The surface that the nanobody came to cover lay along one face of a helix, together with a neighboring loop and the short strand at the start of the target's chain. That target was spore germination protein B3 from Pelotomaculum propionicicum, or possibly one domain of it. Every structure and binding effect here came from computer prediction, so each is a plausible guess that was never measured.

Target sequence: MSIDITRSSTEVEPQYDGDSVWFNVNIDLEGDLLEQQSAENILEREVRKAIEEKIAGEVEEKVGIALEKAQREYGVDVFDFGVAFHQKYPGEWKELKGHWDEVFSNAEVNLTVEAHLRRSGLQGRRTAEK

Starting nanobody: QVQLVETGGGLVQAGGSLRLSCAASGNISSLVDMGWYRQAPGKQRELVAAILSSGRTFYADSVQGRFTISRDNAKNAVYLQMNSLTPEDTAVYFCNALMLDSEGLNKVNDYWGQGTQVTVSS

A model of the two together, with the target as the first chain:
């Protein structure tokens, strides 16, 4: 079976209670599952769901590693979470921007990833796919 | 990269029980599902039971209520408990695993064991 991820989107929702900053990050992936052989039963629908869950888990792990490096190893907001915070909390940004990398490095990030695969033919994204 | 080793087949009387084991070796971090298929002489290979990475299970209608699939994550093993066996259950039983290709996330591959004979005498 072949997989072609055709769309992804990321939503960053900052939260601030006057003391702590945290982020809710939602990643949605869309793609196509390209079947080489016909498959026609309820097990195949559940296998497609399991593939979706595995893709989401792999992406969540990879993003989690990148976040940990940025927050703990580098101590720098390389993802521009500060842009999202500034848009939602413009007044509070004035107080925090002077030490934003410290705020970012200590913030909790709640990551959610979902993947959705369609059963369809090739959507023109790859030349080597069937 | 992934090897599946089946054990637990053999000869048993009708009404008896057997437990099949399938141990996976190698890198199983991208496992989608594991399952058991069987092939009787002159018949096509058919699904018996499957367990998804989520833990959800599926059974062929002919074994529902008699067979139970389970997984031991510590041993990277999948088991098939077969109760109330009949001569119609006589077949070679194959372990199967589906793996997502984690490098590109662009392919799903399947792996098969060598098979183990189950023979149910009347």
């Amino acid at each position: 079976m072949s997989i072609d991820i055709t769309r992804s989107s990321t939503e960053v929702e900052p939260q601030y209670d006057g003391d702590s900053v945290w982020f809710n990050v939602n990643i949605d992936l869309e793609g196509d599952l390209l079947e080489q052989q016909s498959a026609e039963n309820i097990l195949e629908r559940e296998v497609r769901k399991a593939i979706e869950e595995k893709i989401a888990g792999e992406v969540e792990e990879k993003v989690g590693i990148a976040l940990e490096k940025a927050q703990r190893e580098y101590g720098v907001d390389v993802f521009d979470f500060g842009v999202a915070f500034h848009q939602k909390y413009p007044g509070e940004w004035k107080e925090l921007k002077g030490h934003w990398d410290e705020v970012f490095s200590n913030a909790e990030v709640n990551l959610t990833v979902e993947a959705h695969l369609r059963r369809s033919g090739l959507q023109g994204r790859r030349t080597a796919e069937k | 990269q992934v090897q599946l080793v089946e054990t637990g087949g053999g000869l048993v009387q009708a009404g008896g029980s057997l437990r099949l084991s399938c141990a996976a070796s190698g890198n199983i971090s991208s496992l989608v599902d594991m399952g058991w298929y069987r092939q009787a002489p002159g018949k096509q290979r058919e699904l018996v039971a499957a367990i998804l990475s989520s833990g959800r299970t599926f059974y062929a209608d002919s074994v529902q209520g008699r067979f139970t699939i389970s997984r031991d994550n510590a041993k990277n093993a999948v088991y098939l408990q077969m109760n109330s066996l009949t001569p119609e259950d006589t077949a070679v039983y194959f372990c199967n695993a589906l793996m997502l290709d984690s490098e590109g996330l662009n392919k799903v591959n399947d792996y098969w064991g060598q098979g183990t004979q189950v023979t149910v005498s009347s």

Residues are numbered sequentially along each chain, without an antibody numbering scheme, and all mutations were in the nanobody. The starting design could not be placed on the target with confidence.

## Design 1: L105W

The first mutation put a bulky tryptophan in place of Leu105, in the CDR3 loop, which had no dependable contacts yet. Predicted affinity was lower, and the starting sequence stayed. The pose remained uncertain, so the contacts offered no explanation.

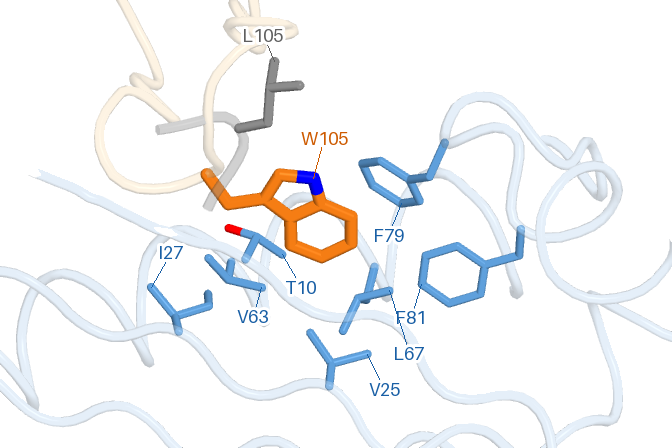
L105W, with the old binder laid onto the new pose, shows the old side chain in gray, the new in orange, and target residues including Val63, Leu67 and Phe79 in blue. Here and below, any dashes link polar atoms that lie close in one sampled model; the text goes by what most predictions agree on, which may be fewer bonds.

## Design 2: S30N + N106D

Ser30 in CDR1 became asparagine and Asn106 in CDR3 became aspartate, neither having a known partner. Predicted binding was essentially unchanged. The nanobody still had no settled position, and the pair was set aside.

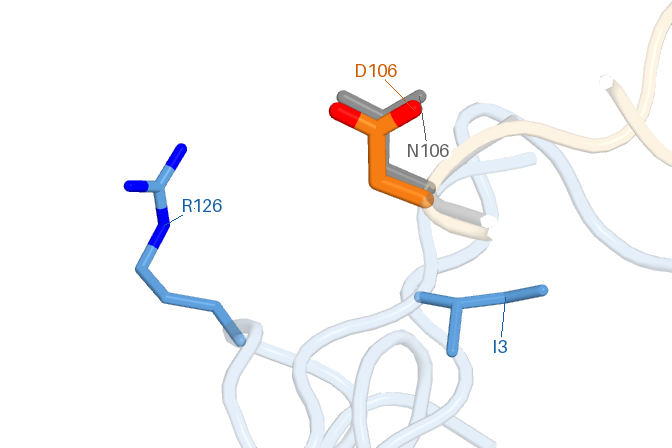
N106D is shown with target Ile3 and Arg126.

## Design 3: V32I

Val32 in CDR1, also without established contacts, grew by one carbon. This was predicted to strengthen binding, and V32I became the best design so far. A confident pose appeared, with Ile32 resting against Ala50, Ile51 and Lys54 of the target helix. The longer side chain probably filled that largely nonpolar patch better.

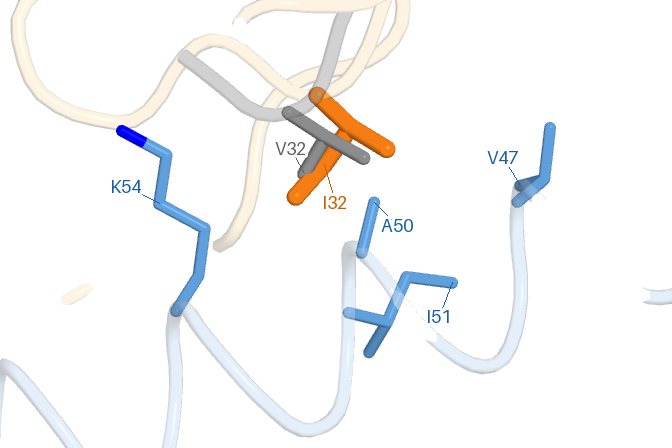
V32I is shown with target Val47, Ala50, Ile51 and Lys54.

## Design 4: V108F

Val108 in CDR3 formed a backbone-to-backbone hydrogen bond with target Met1 and nestled against Met1 and Ile51. With phenylalanine there, predicted affinity was far lower, and the mutation was dropped. The pose became unreliable, perhaps because a ring could not fit between strand and helix while the backbones stayed paired.

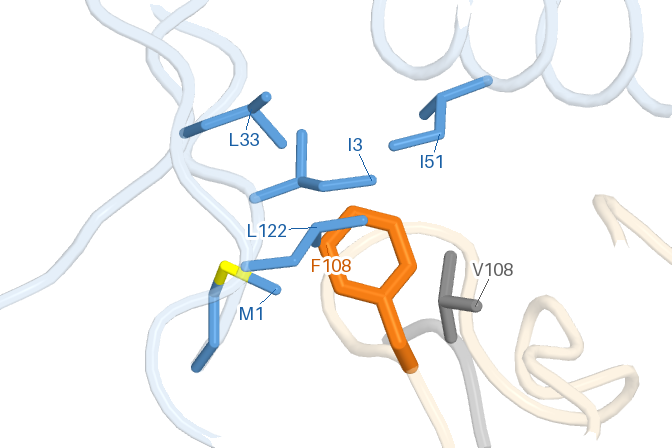
V108F is shown with target Met1, Ile3, Leu33, Ile51 and Leu122.

## Design 5: S102L + D110Y

In CDR3, Ser102 lay against target Glu58 and made a backbone hydrogen bond to Lys62, while Asp110 had no lasting contact. Replacing both was predicted to weaken binding greatly, so V32I alone remained the best design so far. No clear pose survived to show which mutation was responsible.

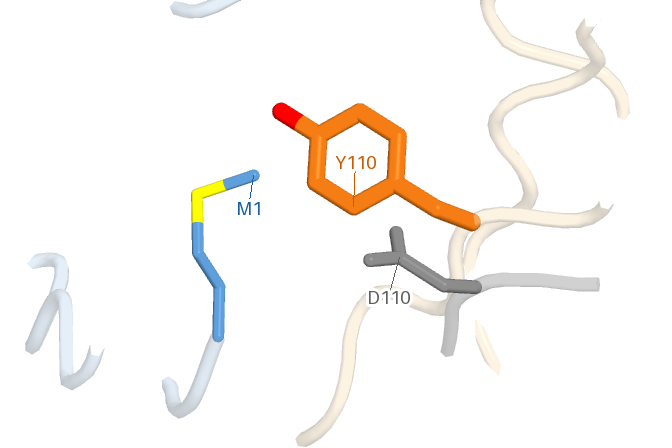
D110Y is shown with target Met1.

## Design 6: L100D

Leu100 in CDR3, which leaned on target Lys54 and Ile55, became aspartate. Predicted affinity fell sharply, and leucine stayed. The pose was again uncertain. A nearby lysine might seem to invite an acid, but leucine had probably been covering Ile55 and the lysine's hydrocarbon stem, where burying a charge would be costly.

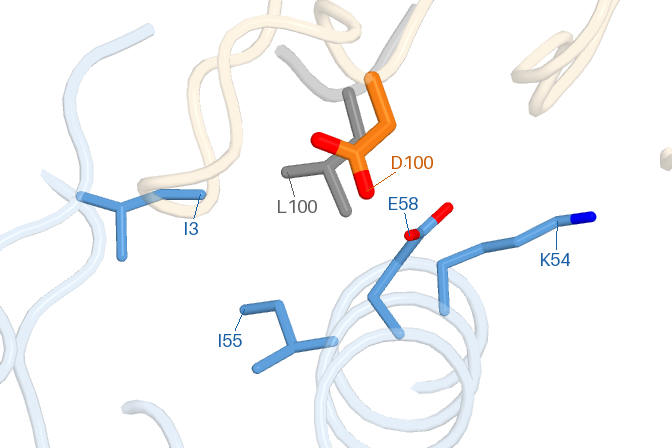
L100D, laid onto the earlier design's pose, is shown with target Ile3, Lys54, Ile55 and Glu58.

## Design 7: G104T + N106D

In CDR3, Gly104 had no consistent partner, and Asn106 paired its backbone with that of target Ile3. Changing them to threonine and aspartate was predicted to strengthen binding, and both were carried forward. Thr104 found no steady partner either, Asp106 kept the backbone bond, and binder Ala50 lost its contact with target Leu43. These contacts did not explain the gain, though threonine may have stiffened the loop.

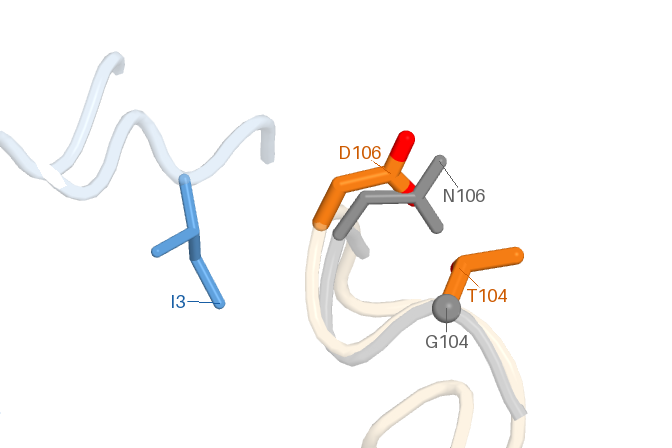
N106D and G104T are shown with target Ile3.

## Design 8: D33E + S53G + K107E + N109Y

Asp33 in CDR1 grazed target Val47, and Ser53 in CDR2 brushed target Ala50 and Lys54. In CDR3, Lys107 lightly touched target Met1, Ser2 and Ile3, while Asn109 had no regular partner. The combined mutations left predicted affinity about level and were not kept.

Glu107 packed against target Ser2 and hydrogen-bonded to it, but binder Ser102 lost its packing on Glu58. Glu33 only skimmed the helix, and Gly53 and Tyr109 made no stable contacts. Gains and losses may have canceled.

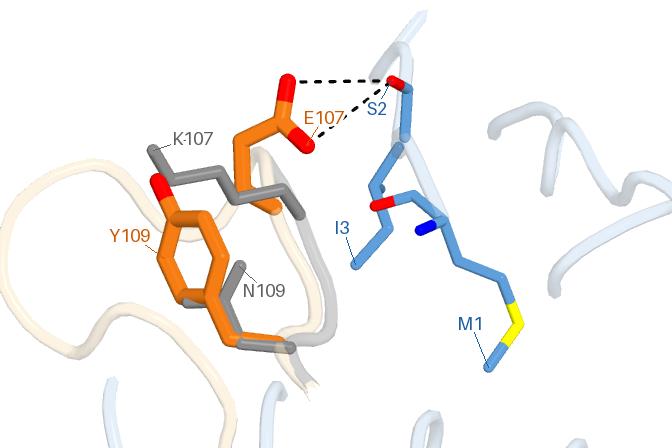
K107E and N109Y are shown with target Met1, Ser2 and Ile3.

## Design 9: D110Y

Asp110, still without a steady contact, was now changed to tyrosine alone. Predicted binding hardly moved, and design 7 remained the best design so far. The ring reached target Met1, Glu35 and Gln37, but apparently too lightly to matter.

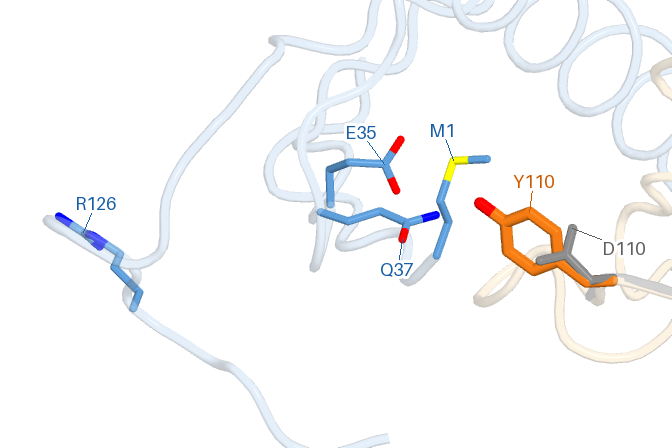
D110Y is shown with target Met1, Glu35, Gln37 and Arg126.

## Design 10: S102L

Next came leucine alone in place of Ser102, the neighbor of target Glu58 and Lys62. Predicted affinity was much the same, so serine stayed. Leu102 still packed on Glu58 but lacked the backbone bond to Lys62. Neither half of design 5 was harmful by itself here, although the surrounding loop had changed since then.

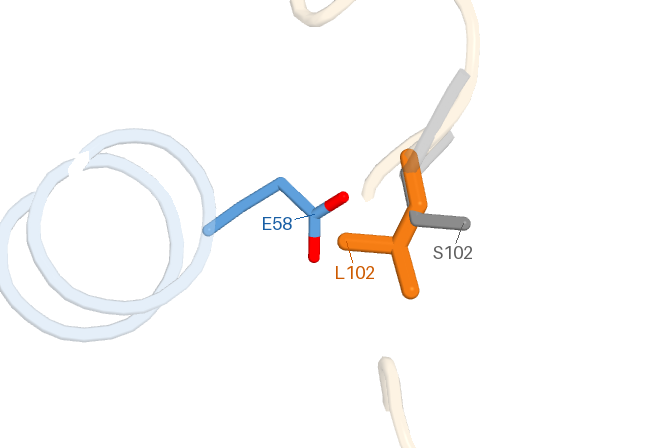
S102L is shown with target Glu58.

## Design 11: S30H + L31H + F58R + S102K

In CDR1, Ser30 and Leu31 both brushed target Lys54, and Ser30 also grazed Glu58. Binder Phe58 in CDR2 covered target Ile42, Leu43 and Glu46, while Ser102 met Glu58 and Lys62. This set was predicted to weaken binding and was discarded. The pose lost its definition. Putting a charged arginine over Ile42 and Leu43 was one plausible cause, but no mutation was tested separately.

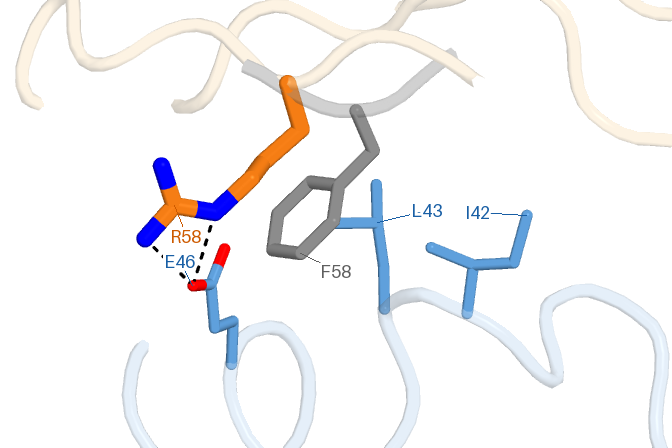
F58R is shown with target Ile42, Leu43 and Glu46.

## Design 12: D33S + S53G + S102L + D110Y

Asp33 and Ser53, both barely in reach of the target helix, were shortened. Ser102, against Glu58 and Lys62, again became leucine, and the unengaged Asp110 became tyrosine. Predicted affinity was higher, making this the best design so far.

Ser33 and Gly53 had no steady contacts. Leu102 kept both of serine's interactions, and Tyr110 now packed on target Met1 and Gln37 and hydrogen-bonded to Glu35. Binder Leu47 took over from Phe58 against target Ile42, and binder Ala50 regained Leu43. The smaller side chains may have let the nanobody settle differently, but the credit belonged to the group.

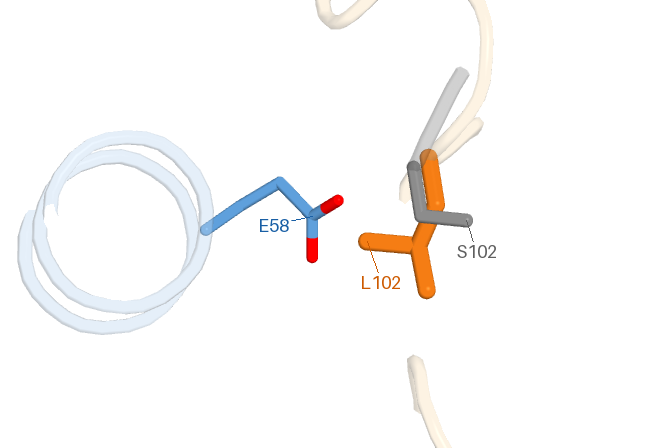
S102L is shown with target Glu58.

## Design 13: A50Y + F58Y + L102F + L105I

In CDR2, binder Ala50 touched target Leu43, and Phe58 covered Leu43 and Glu46. In CDR3, Leu102 and Leu105 both lay on target Glu58, with Leu102 also bonded to Lys62. Together the mutations were predicted to weaken binding severely, and none was retained.

Phe102 and Ile105 preserved the old contacts. However, Tyr50 moved to target Val47, Tyr58 kept only Glu46, and binder Leu47 lost Ile42 and Leu43. Uncovering that hydrophobic patch, perhaps because Tyr50 crowded it, was the likeliest cause.

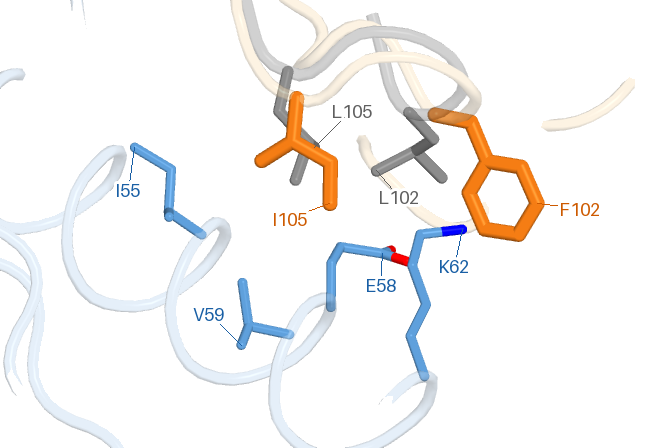
L105I and L102F are shown with target Ile55, Glu58, Val59 and Lys62.

## Design 14: I32V + L52K + D106Q + Y110L

Ile32 sat on target Ala50, Ile51 and Lys54, and Leu52 in CDR2 lay against Glu46. Asp106 paired with the target's Ile3 backbone, while Tyr110 engaged Met1, Glu35 and Gln37. With all of them replaced, predicted affinity was much lower, and design 12 stood. No reliable pose remained. Reversing V32I was a natural suspect given design 3, though the other mutations could have contributed.

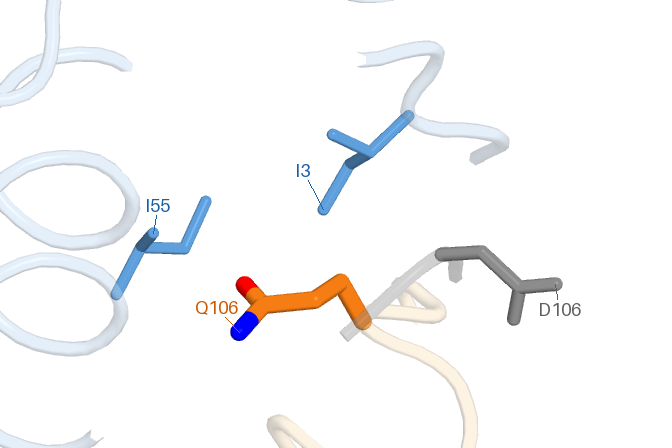
D106Q, laid onto the earlier design's pose, is shown with target Ile3 and Ile55.

## Design 15: S29T + K107G

Ser29 in CDR1 made a backbone hydrogen bond to target Lys54, and Lys107 skimmed the target's opening strand. Threonine and glycine in their places brought a large drop in predicted affinity and were rejected.

Both positions kept their contacts, and binder Val108 gained target Ile3. Elsewhere, though, Ile32 lost target Lys54, Leu47 lost Ile42, and Leu105 lost Glu58. A flexible glycine between the backbone-paired residues 106 and 108 may have loosened the fit, although S29T could not be excluded.

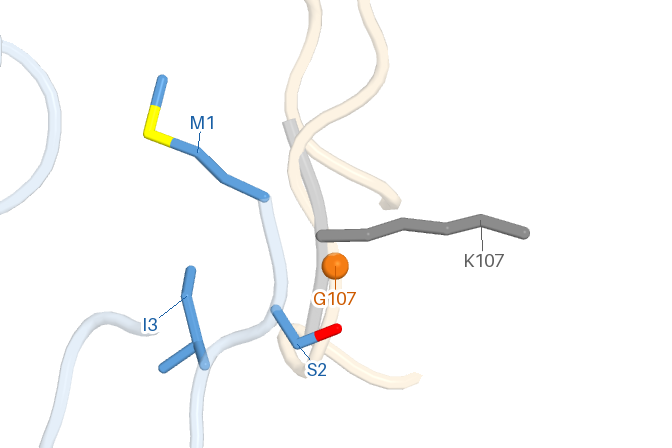
K107G is shown with target Met1, Ser2 and Ile3.

## Design 16: S30G

Ser30 in CDR1, which only grazed target Lys54, lost its side chain. The change was predicted to strengthen binding and was kept. Gly30 touched Lys54 just as lightly, so contacts did not account for the gain. Glycine may have allowed a more comfortable turn in the loop.

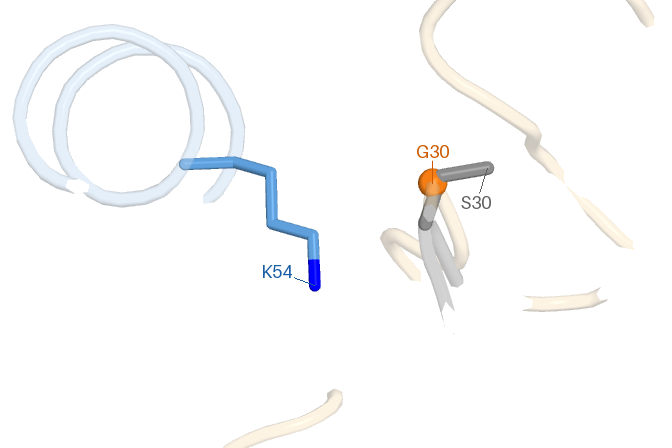
S30G is shown with target Lys54.

## The final design

Design 16 was the best overall, carrying S30G + V32I + D33S + S53G + S102L + G104T + N106D + D110Y. Its predicted affinity was far higher than at the start, with moderate confidence in the modelled interface.

Final nanobody: QVQLVETGGGLVQAGGSLRLSCAASGNISGLISMGWYRQAPGKQRELVAAILGSGRTFYADSVQGRFTISRDNAKNAVYLQMNSLTPEDTAVYFCNALMLDLETLDKVNYYWGQGTQVTVSS

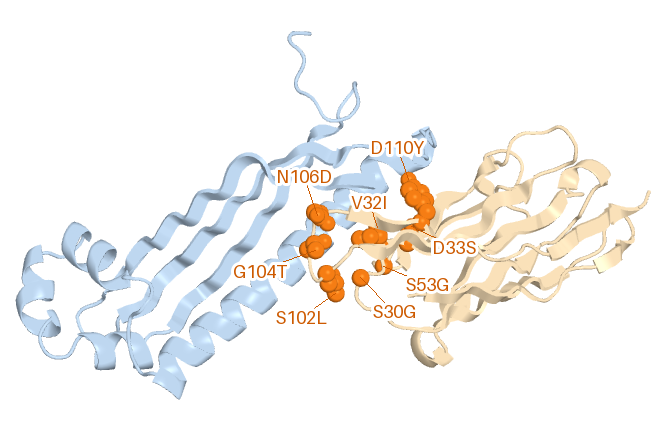
The whole final complex shows the target in pale blue, the binder in pale orange, and side chains that differ from the start as orange spheres.

The predictions favored aliphatic side chains along the target helix: isoleucine at binder position 32 against Ala50, Ile51 and Lys54, and leucine at 100 against Lys54 and Ile55. Binder Leu102 and Leu105 lay on Glu58, though serine also served at 102. Target Leu43 was covered by the binder's Leu47, small Ala50 and aromatic Phe58, while neighboring Glu46 met binder Leu52 and formed a salt bridge with Arg56.

At the target's opening strand, the predictions favored backbone pairing through binder positions 106 and 108, with a compact valine at 108. Binder Leu98 and Tyr110 also packed on Met1, and the tyrosine hydrogen-bonded to Glu35. At the rim, glycine was preferred at binder position 30.

The clearest things to avoid were an acid at binder position 100 and a bulky ring at 108. Less certainly, since they came with other mutations, the predictions also disfavored tyrosine at 50, arginine at 58 and glycine at 107.